Designing a nanobody against a Cytophagia acyl-CoA-binding protein

A site built from helices and a connecting loop offers a mixture of charges, hydrophobic side chains and exposed backbone. The chemical problem is to cover such a surface while compensating its polar groups for the water they lose. Here the target is an acyl-CoA-binding protein from Cytophagia, and the binder is a nanobody.

Target sequence: MSLQDTFENAVKSAHSLNDRPSNDNLLKMYGLYKQATEGDNNEEPPGGFDFKAAAKHNAWKKLEGTSKEDAMTQYIDLIEQLKSA

Starting nanobody: QVQLQESGGGLVQAGGSLRLSCAASGISFNSLALAWYRQTPGKQRERIAIINSEGKAKYVDSVKGRFTISRDDAKNTMYLQMNSLIPEDTAVYYCNLRRISAGSVTEFWGRGTQVTVSS

The two are predicted to dock like this:
């Protein structure tokens, strides 16, 4: 099973986790997913007082320089931790 | 607009069985976590069974071995088979759909169906 296949299976598993993840883990999942699928965050920071959008933007931005393959691996590891918790 | 319809509730004698159904429109069950909750007056709503998109189920101890959650994604319906019912199972039963996506959680709830178990 390829890294890409394993990553895609982890994404499917993440959608229906039995236990609701913490807000911190939801942000990690978002950032790692975006880095794994789109690479570095080149988007403008969100303006105004939208703290949730800012948190999502920052969760992705802080992964700058992480390869897509490394982000996939980190995402897979995170989902396995959340499934076994 | 998502709509959930529970059915199969009612009055049953202790030791009996019921099968609850929850049919959904406006949303596909694919990739969702599906759950049954119940609530008695004066208590908080309790999740009693959950099933993920891979078909793995979890139960609270009070219903293990007596209740079985299942899903039929082709019919957009989930079920709760309730065997060996006892008066303590008397409650309003709610279906719940949950999706974790894009760093967020979205939930949908049915209106509930009453189950009454007489001694």
């Amino acid at each position: 099973m390829s890294l890409q296949d394993t990553f895609e299976n982890a994404v499917k598993s993440a959608h229906s986790l039995n236990d609701r993840p913490s807000n911190d883990n939801l942000l990690k999942m978002y950032g790692l997913y975006k880095q794994a699928t789109e690479g570095d965050n080149n988007e403008e920071p969100p303006g105004g007082f939208d703290f949730k959008a800012a948190a999502k933007h920052n969760a992705w931005k802080k992964l700058e320089g992480t390869s897509k393959e490394d982000a996939m691996t980190q995402y897979i590891d995170l989902i396995e931790q959340l499934k076994s918790a | 607009q998502v709509q959930l319809q529970e059915s199969g509730g009612g009055l049953v004698q202790a030791g009996g069985s019921l099968r609850l159904s929850c049919a959904a429109s406006g949303i596909s069950f694919n990739s969702l976590a599906l759950a049954w909750y119940r609530q008695t007056p004066g208590k908080q709503r309790e999740r009693i069974a959950i099933i993920n998109s891979e078909g793995k189920a979890k139960y609270v101890d009070s219903v293990k071995g007596r209740f079985t959650i299942s899903r039929d994604d082709a019919k957009n319906t989930m079920y709760l088979q309730m065997n060996s019912l006892i008066p303590e199972d008397t409650a309003v039963y709610y279906c719940n759909l949950r999706r974790i996506s894009a760093g967020s959680v979205t939930e949908f709830w049915g209106r509930g169906t009453q189950v009454t178990v007489s001694s």

Every structure and binding effect described here is computed rather than measured. Each trial mutates the reference, meaning the best binder so far. Numbering runs sequentially along each chain, not by an antibody scheme.

1. Ser104→Asp in CDR3 yields a binder predicted to grip the target more firmly than the starting design. The start has no reliably modelled pose, whereas Asp104 forms salt bridges with target Lys52 and Lys56. A carboxylate between these amines plausibly anchors the loop. This variant becomes the reference.

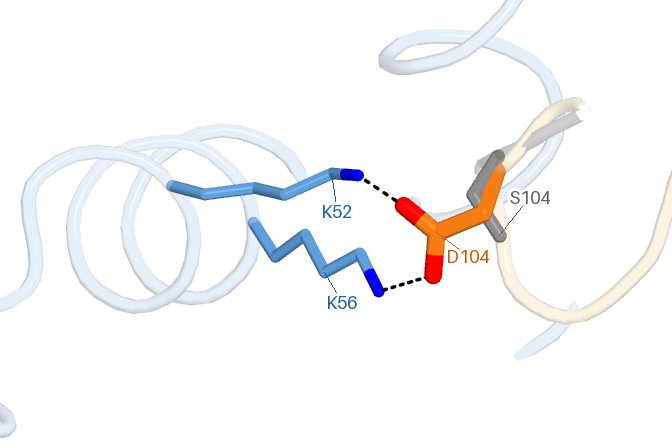
Ser104→Asp beside target Lys52 and Lys56, with the old side chain gray, the new one orange and target residues blue. Only one of the repeated predictions is pictured each time, with dashes for its possible hydrogen bonds; the text follows the consensus of the predictions, so the two can differ.

2. The variant with Ala33→Asn in CDR1 and Gly103→Asn in CDR3 is dropped, as it is predicted to bind far worse. In the reference, Ala33 rests against target Ser16, and Gly103 grazes target Leu26, Tyr30 and Lys56. The variant cannot be placed reliably. Crowding is possible at either position, but this trial cannot separate them.

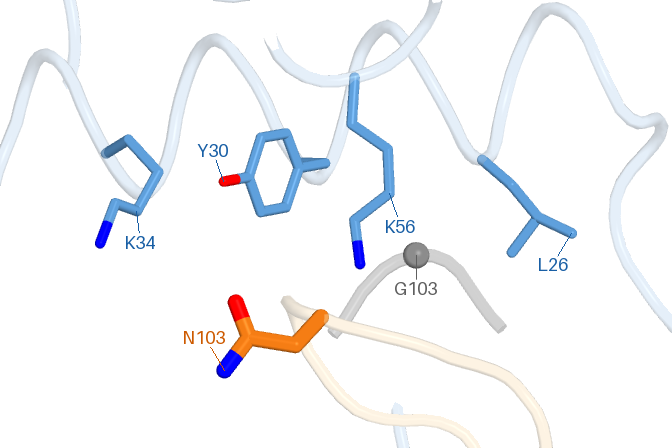
Gly103→Asn with target Leu26, Tyr30, Lys34 and Lys56.

3. Following Arg98→Leu in CDR3, the target is expected to be bound far worse than by the reference. Arg98 donates hydrogen bonds to the backbone of target Leu17 and Asn18. Leucine's side chain has no donor, which may explain why no dependable pose remains.

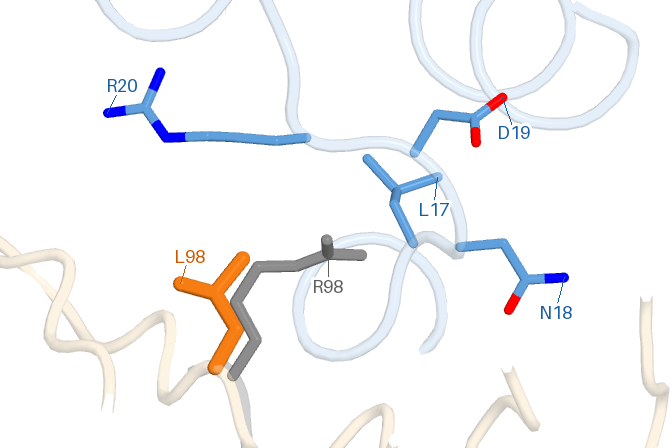
Arg98→Leu, laid onto the earlier design's pose, with target Leu17, Asn18, Asp19 and Arg20.

4. For Gly103→Leu, the predicted call is far worse. Glycine's light contact with target Leu26, Tyr30 and Lys56 gives way to an uncertain pose. The loop may lack room for a side chain here, or need a backbone conformation that glycine adopts more easily.

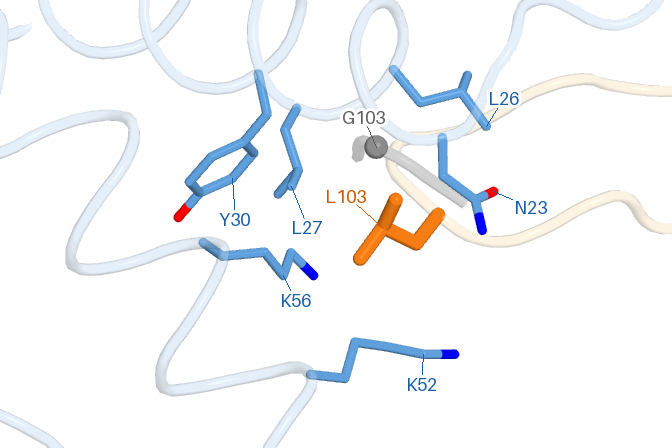
Gly103→Leu among target residues including Leu26, Tyr30, Lys52 and Lys56.

5. With Ser31→Thr in CDR1 and Ala102→Leu in CDR3, the modelled binder may well hold the target more avidly. Leu102 keeps alanine's backbone hydrogen bond to target Lys56 and adds packing against target Tyr30 and Tyr33. Ser31 lies against target His15, while Thr31 only brushes His15 and Ser16. Covering aromatic rings suits leucine, though this trial alone cannot assign credit. Both mutations are carried forward.

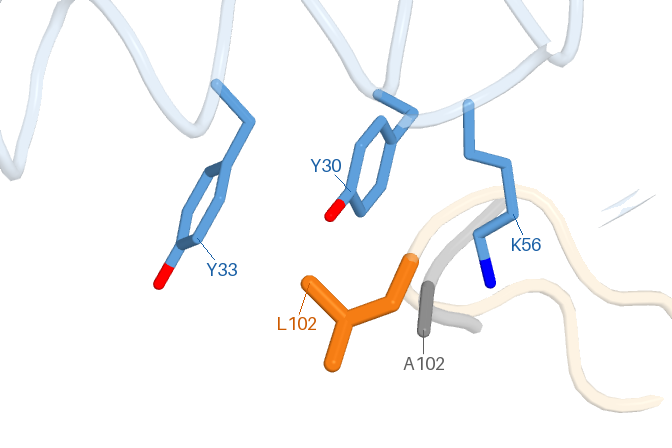
Ala102→Leu with target Tyr30, Tyr33 and Lys56.

6. What is modelled here is Asp104→Asn, and it appears to leave binding about the same. A hydrogen bond to target Lys52 replaces the salt bridges to Lys52 and Lys56, suggesting that a well-placed polar group can serve without a charge. The reference keeps Asp104.

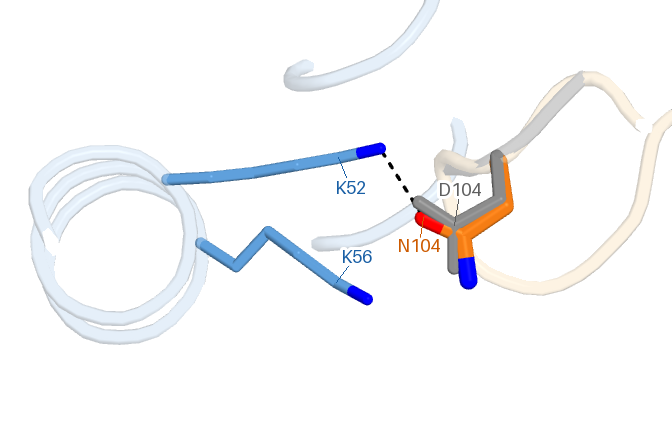
Asp104→Asn with target Lys52 and Lys56.

7. Ile100→Thr in CDR3 yields a binder predicted to grip far less firmly than the reference. Threonine keeps the backbone pairing with target His15 and the packing against His15 and Pro21, but no longer reaches target Leu17. Binder Asn52 also loses its hold on target Asn18, and binder Glu54 its salt bridge to target Lys83. Isoleucine's hydrophobic bulk may therefore help seat the wider interface.

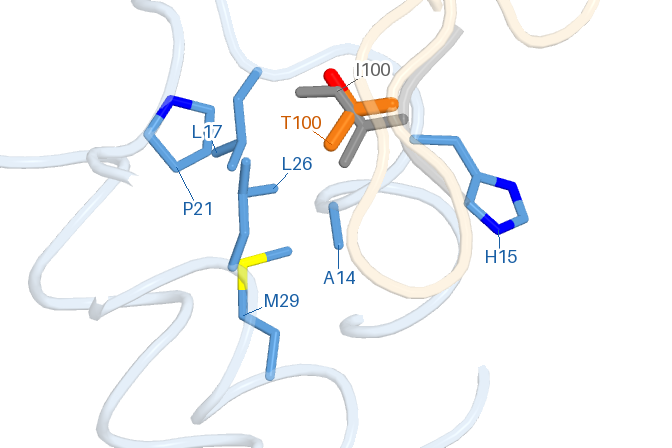
Ile100→Thr among target residues including His15, Leu17 and Pro21.

8. The Gly103→Asp variant is discarded, with far worse predicted binding. Gly103 now skims target Leu26, Tyr30 and Lys52, yet despite the nearby lysine, aspartate leaves no credible pose. Shape seems to matter more here than charge.

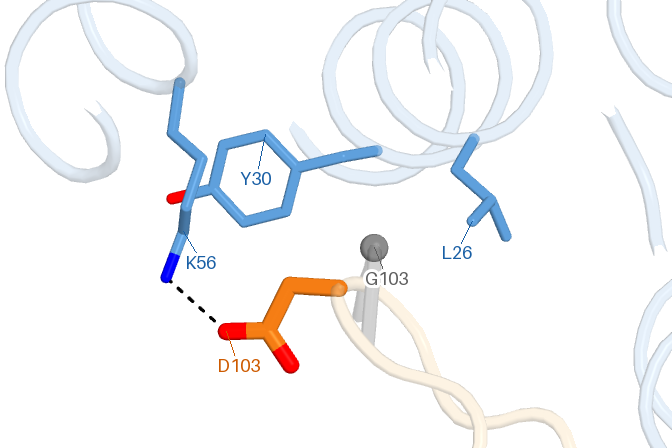
Gly103→Asp with target Leu26, Tyr30 and Lys56.

9. Following Ala33→Pro and Ile100→Thr, the target is expected to be bound far worse. In the reference, Ala33 meets target Ser16, and Ile100 nestles against target His15, Leu17 and Pro21. The variant's placement is unresolved. Since Thr100 is damaging alone, proline's share is unknown.

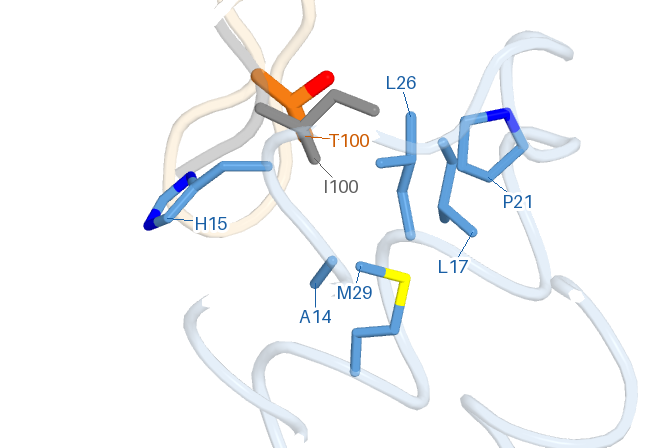
Ile100→Thr in the double mutant, with target residues including His15, Leu17 and Pro21.

10. For Ser101→Asp in CDR3, the predicted call is better. Both residues make only glancing contact with target His15, so the contacts do not explain the gain. Asp101 joins the reference.

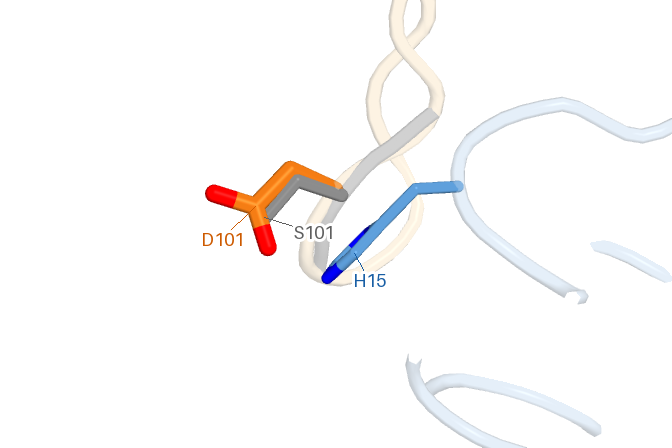
Ser101→Asp with target His15.

11. With Ile100→Asn, the modelled binder may well hold the target far less avidly. Asparagine retains the contacts with target His15 and Pro21 and adds a hydrogen bond to the backbone of target Ala14, while other contacts shift. Like threonine, however, it loses target Leu17. Extra polar bonding apparently cannot replace that hydrophobic fit.

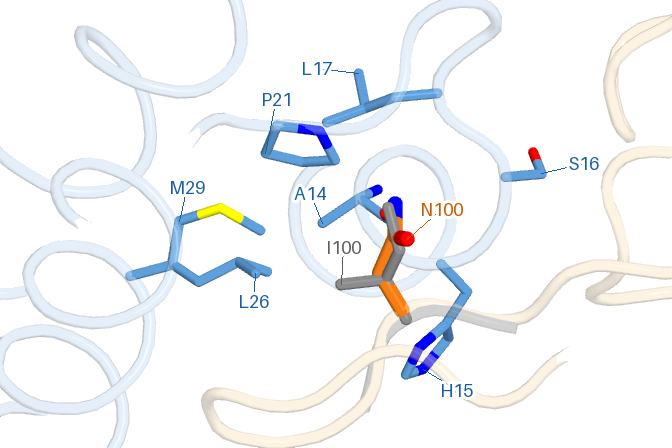
Ile100→Asn among target residues including Ala14, His15, Leu17 and Pro21.

12. Modelled next are Asn52→Gly and Lys56→Leu, both in the binder's CDR2, and they appear to impair binding severely. Asn52 lies against target Ser16 and Asn18, and both original residues hydrogen-bond to Asn18 through their backbones. No convincing pose survives, perhaps because CDR2 changes shape, but neither mutation can be singled out.

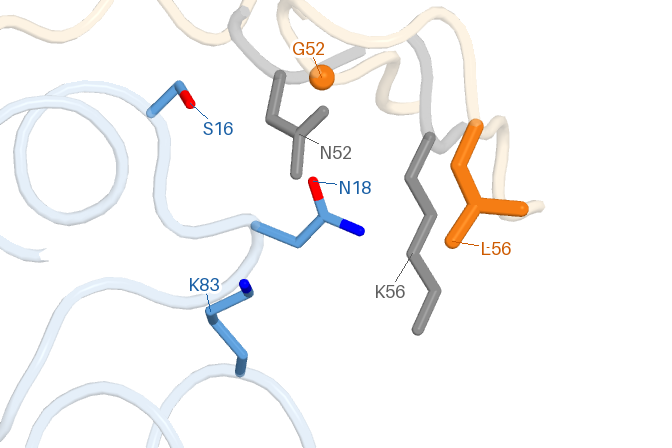
Binder Asn52→Gly and Lys56→Leu with target Ser16, Asn18 and Lys83.

13. Glu54→Gln in CDR2 yields a binder computed to grip far less firmly. Glu54 hydrogen-bonds to target Ser13 and pairs with target Lys83, whereas the neutral amide merely grazes Ser13. CDR2 contacts with target Asn18 and the packing of binder Ile100 against target Leu17 also disappear. As the size hardly changes, the missing charge is the likely cause.

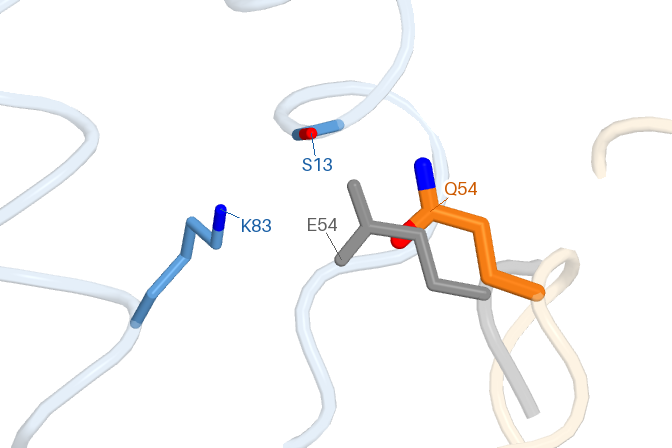
Glu54→Gln with target Ser13 and Lys83.

14. The Thr31→Ser variant brings no clear gain or loss in predicted binding. Either residue rests against target His15, so the methyl group seems dispensable. This reversion points to Leu102 as the source of the gain in trial 5. Thr31 stays.

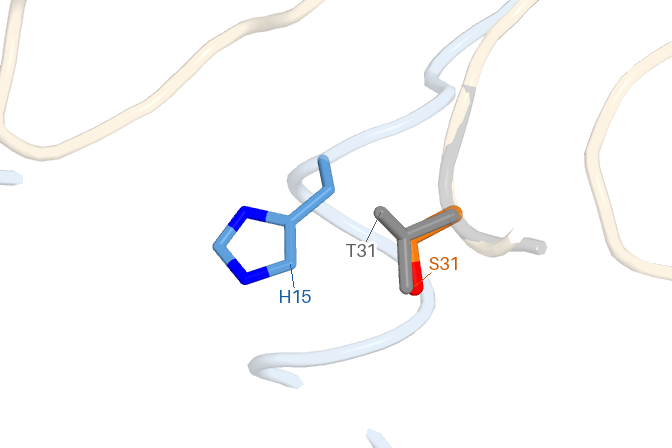
Thr31→Ser with target His15.

15. Following Asn52→Leu, the target is expected to be bound worse. Close packing against target Ser16 and Asn18, with a backbone hydrogen bond to the latter, gives way to faint contact with Ser16, Leu17 and Asn18. Binder Glu54 loses its partners, and binder Arg47 trades a salt bridge with target Asp19 for a hydrogen bond to target Asn18. Leucine probably fits this polar stretch poorly.

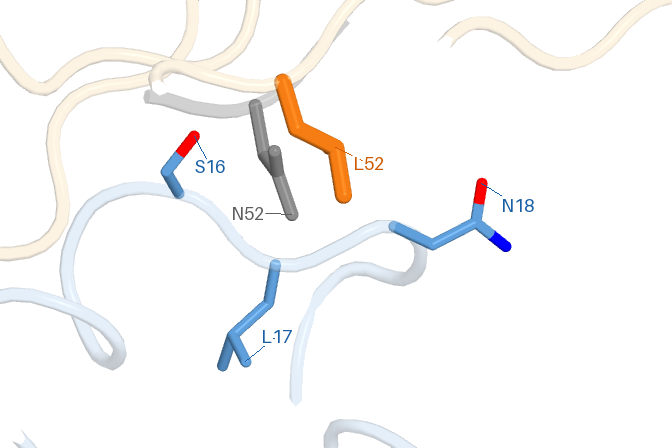
Asn52→Leu with target Ser16, Leu17 and Asn18.

16. For Leu32→Met in CDR1, the predicted call is better. Each side chain scarcely reaches target Ser16, but binder Arg99 now settles against target His15. Flexible methionine may act indirectly, by letting neighbouring loops adjust. Met32 is carried forward.

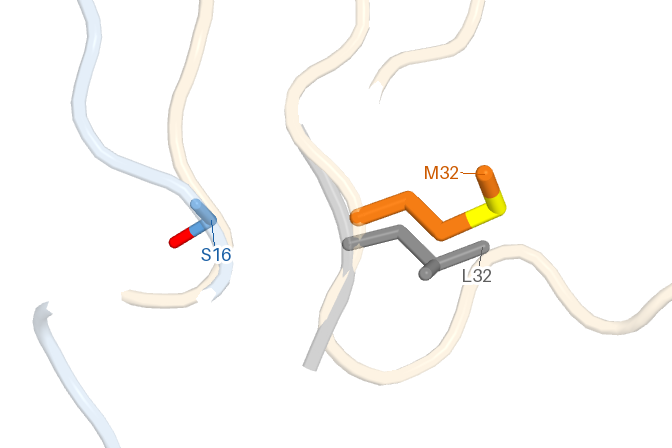
Leu32→Met with target Ser16.

17. With Glu54→His, the modelled binder may well hold the target less avidly. Histidine leans against target Ser13 but lacks glutamate's hydrogen bond to it and the salt bridge to target Lys83. As with glutamine, removing the negative charge appears costly.

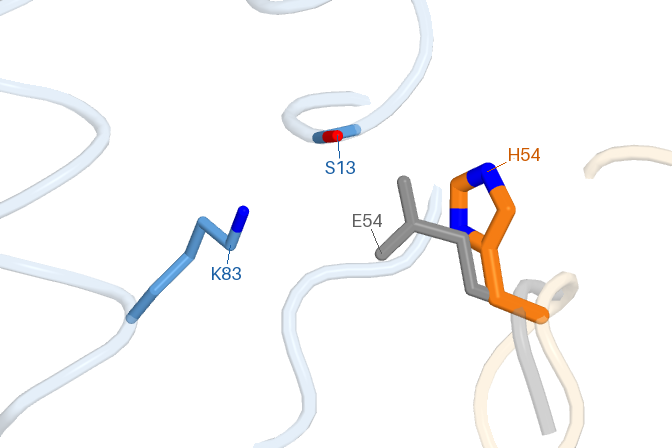
Glu54→His with target Ser13 and Lys83.

18. The mutation modelled here is Asp101→Glu, and it appears to leave binding essentially unaffected. Both acids just brush target His15, so charge may matter more than reach, although no salt bridge is seen. Asp101 stays.

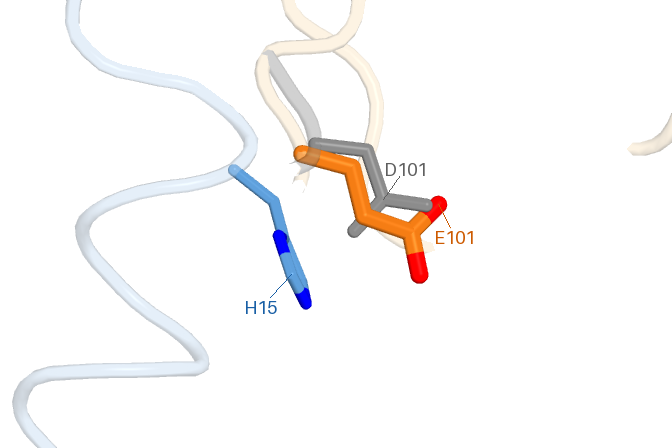
Asp101→Glu with target His15.

19. Gly103→Lys yields a binder predicted to grip far less firmly. Glycine skims target Leu26, Tyr30 and Lys52, while lysine only grazes target Lys56. Binder Leu102 loses its backbone hydrogen bond, and binder Asp104 its salt bridges. Repulsion may contribute, but neutral and acidic replacements also fare badly, suggesting that the loop needs glycine itself.

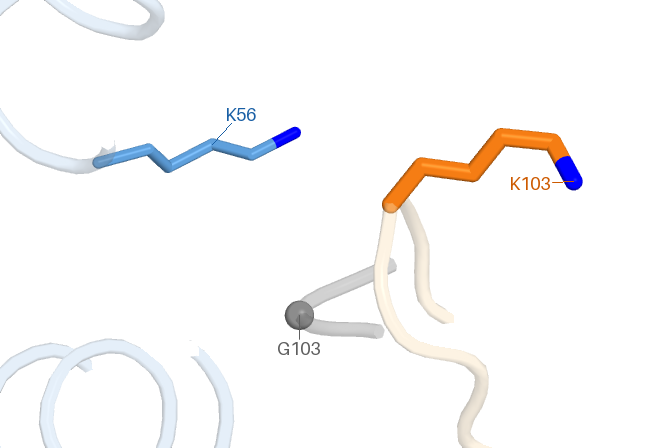
Gly103→Lys with target Lys56, the old binder laid onto the new pose.

The best design overall comes from trial 16 and is predicted to bind far better than the start, with a confidently modelled interface. It carries Ser31→Thr, Leu32→Met, Ser101→Asp, Ala102→Leu and Ser104→Asp.

Final nanobody: QVQLQESGGGLVQAGGSLRLSCAASGISFNTMALAWYRQTPGKQRERIAIINSEGKAKYVDSVKGRFTISRDDAKNTMYLQMNSLIPEDTAVYYCNLRRIDLGDVTEFWGRGTQVTVSS

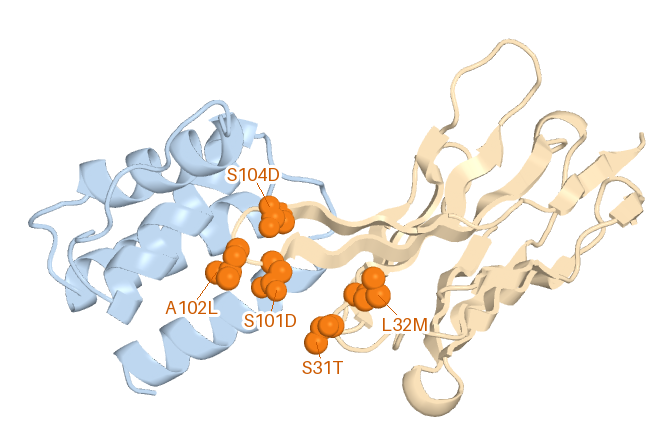
The final complex, with the target pale blue, the binder pale orange and side chains that differ from the start as orange spheres.

The predictions favor a CDR3 that combines hydrophobic packing with polar anchors. Ile100 reaches target Leu17 and Pro21, and Leu102 covers target Tyr30 and Tyr33. Around them, Arg98 donates hydrogen bonds to the target's loop backbone, and aspartate or asparagine at 104 engages target Lys52. An acid at binder position 101 and methionine at 32 are also favored, for less certain reasons, while 31 accepts serine or threonine.

In CDR2, the preference is for a compact, polar Asn52 against target Ser16 and Asn18, and a negatively charged Glu54 facing target Ser13 and Lys83. Binder Arg47 and Lys58 pair with target Asp19, though neither is tested by mutation. On these predictions, the changes to avoid in the binder are a side chain at 103, a polar residue at 100, leucine at 52 or 98, and loss of the charge at 54.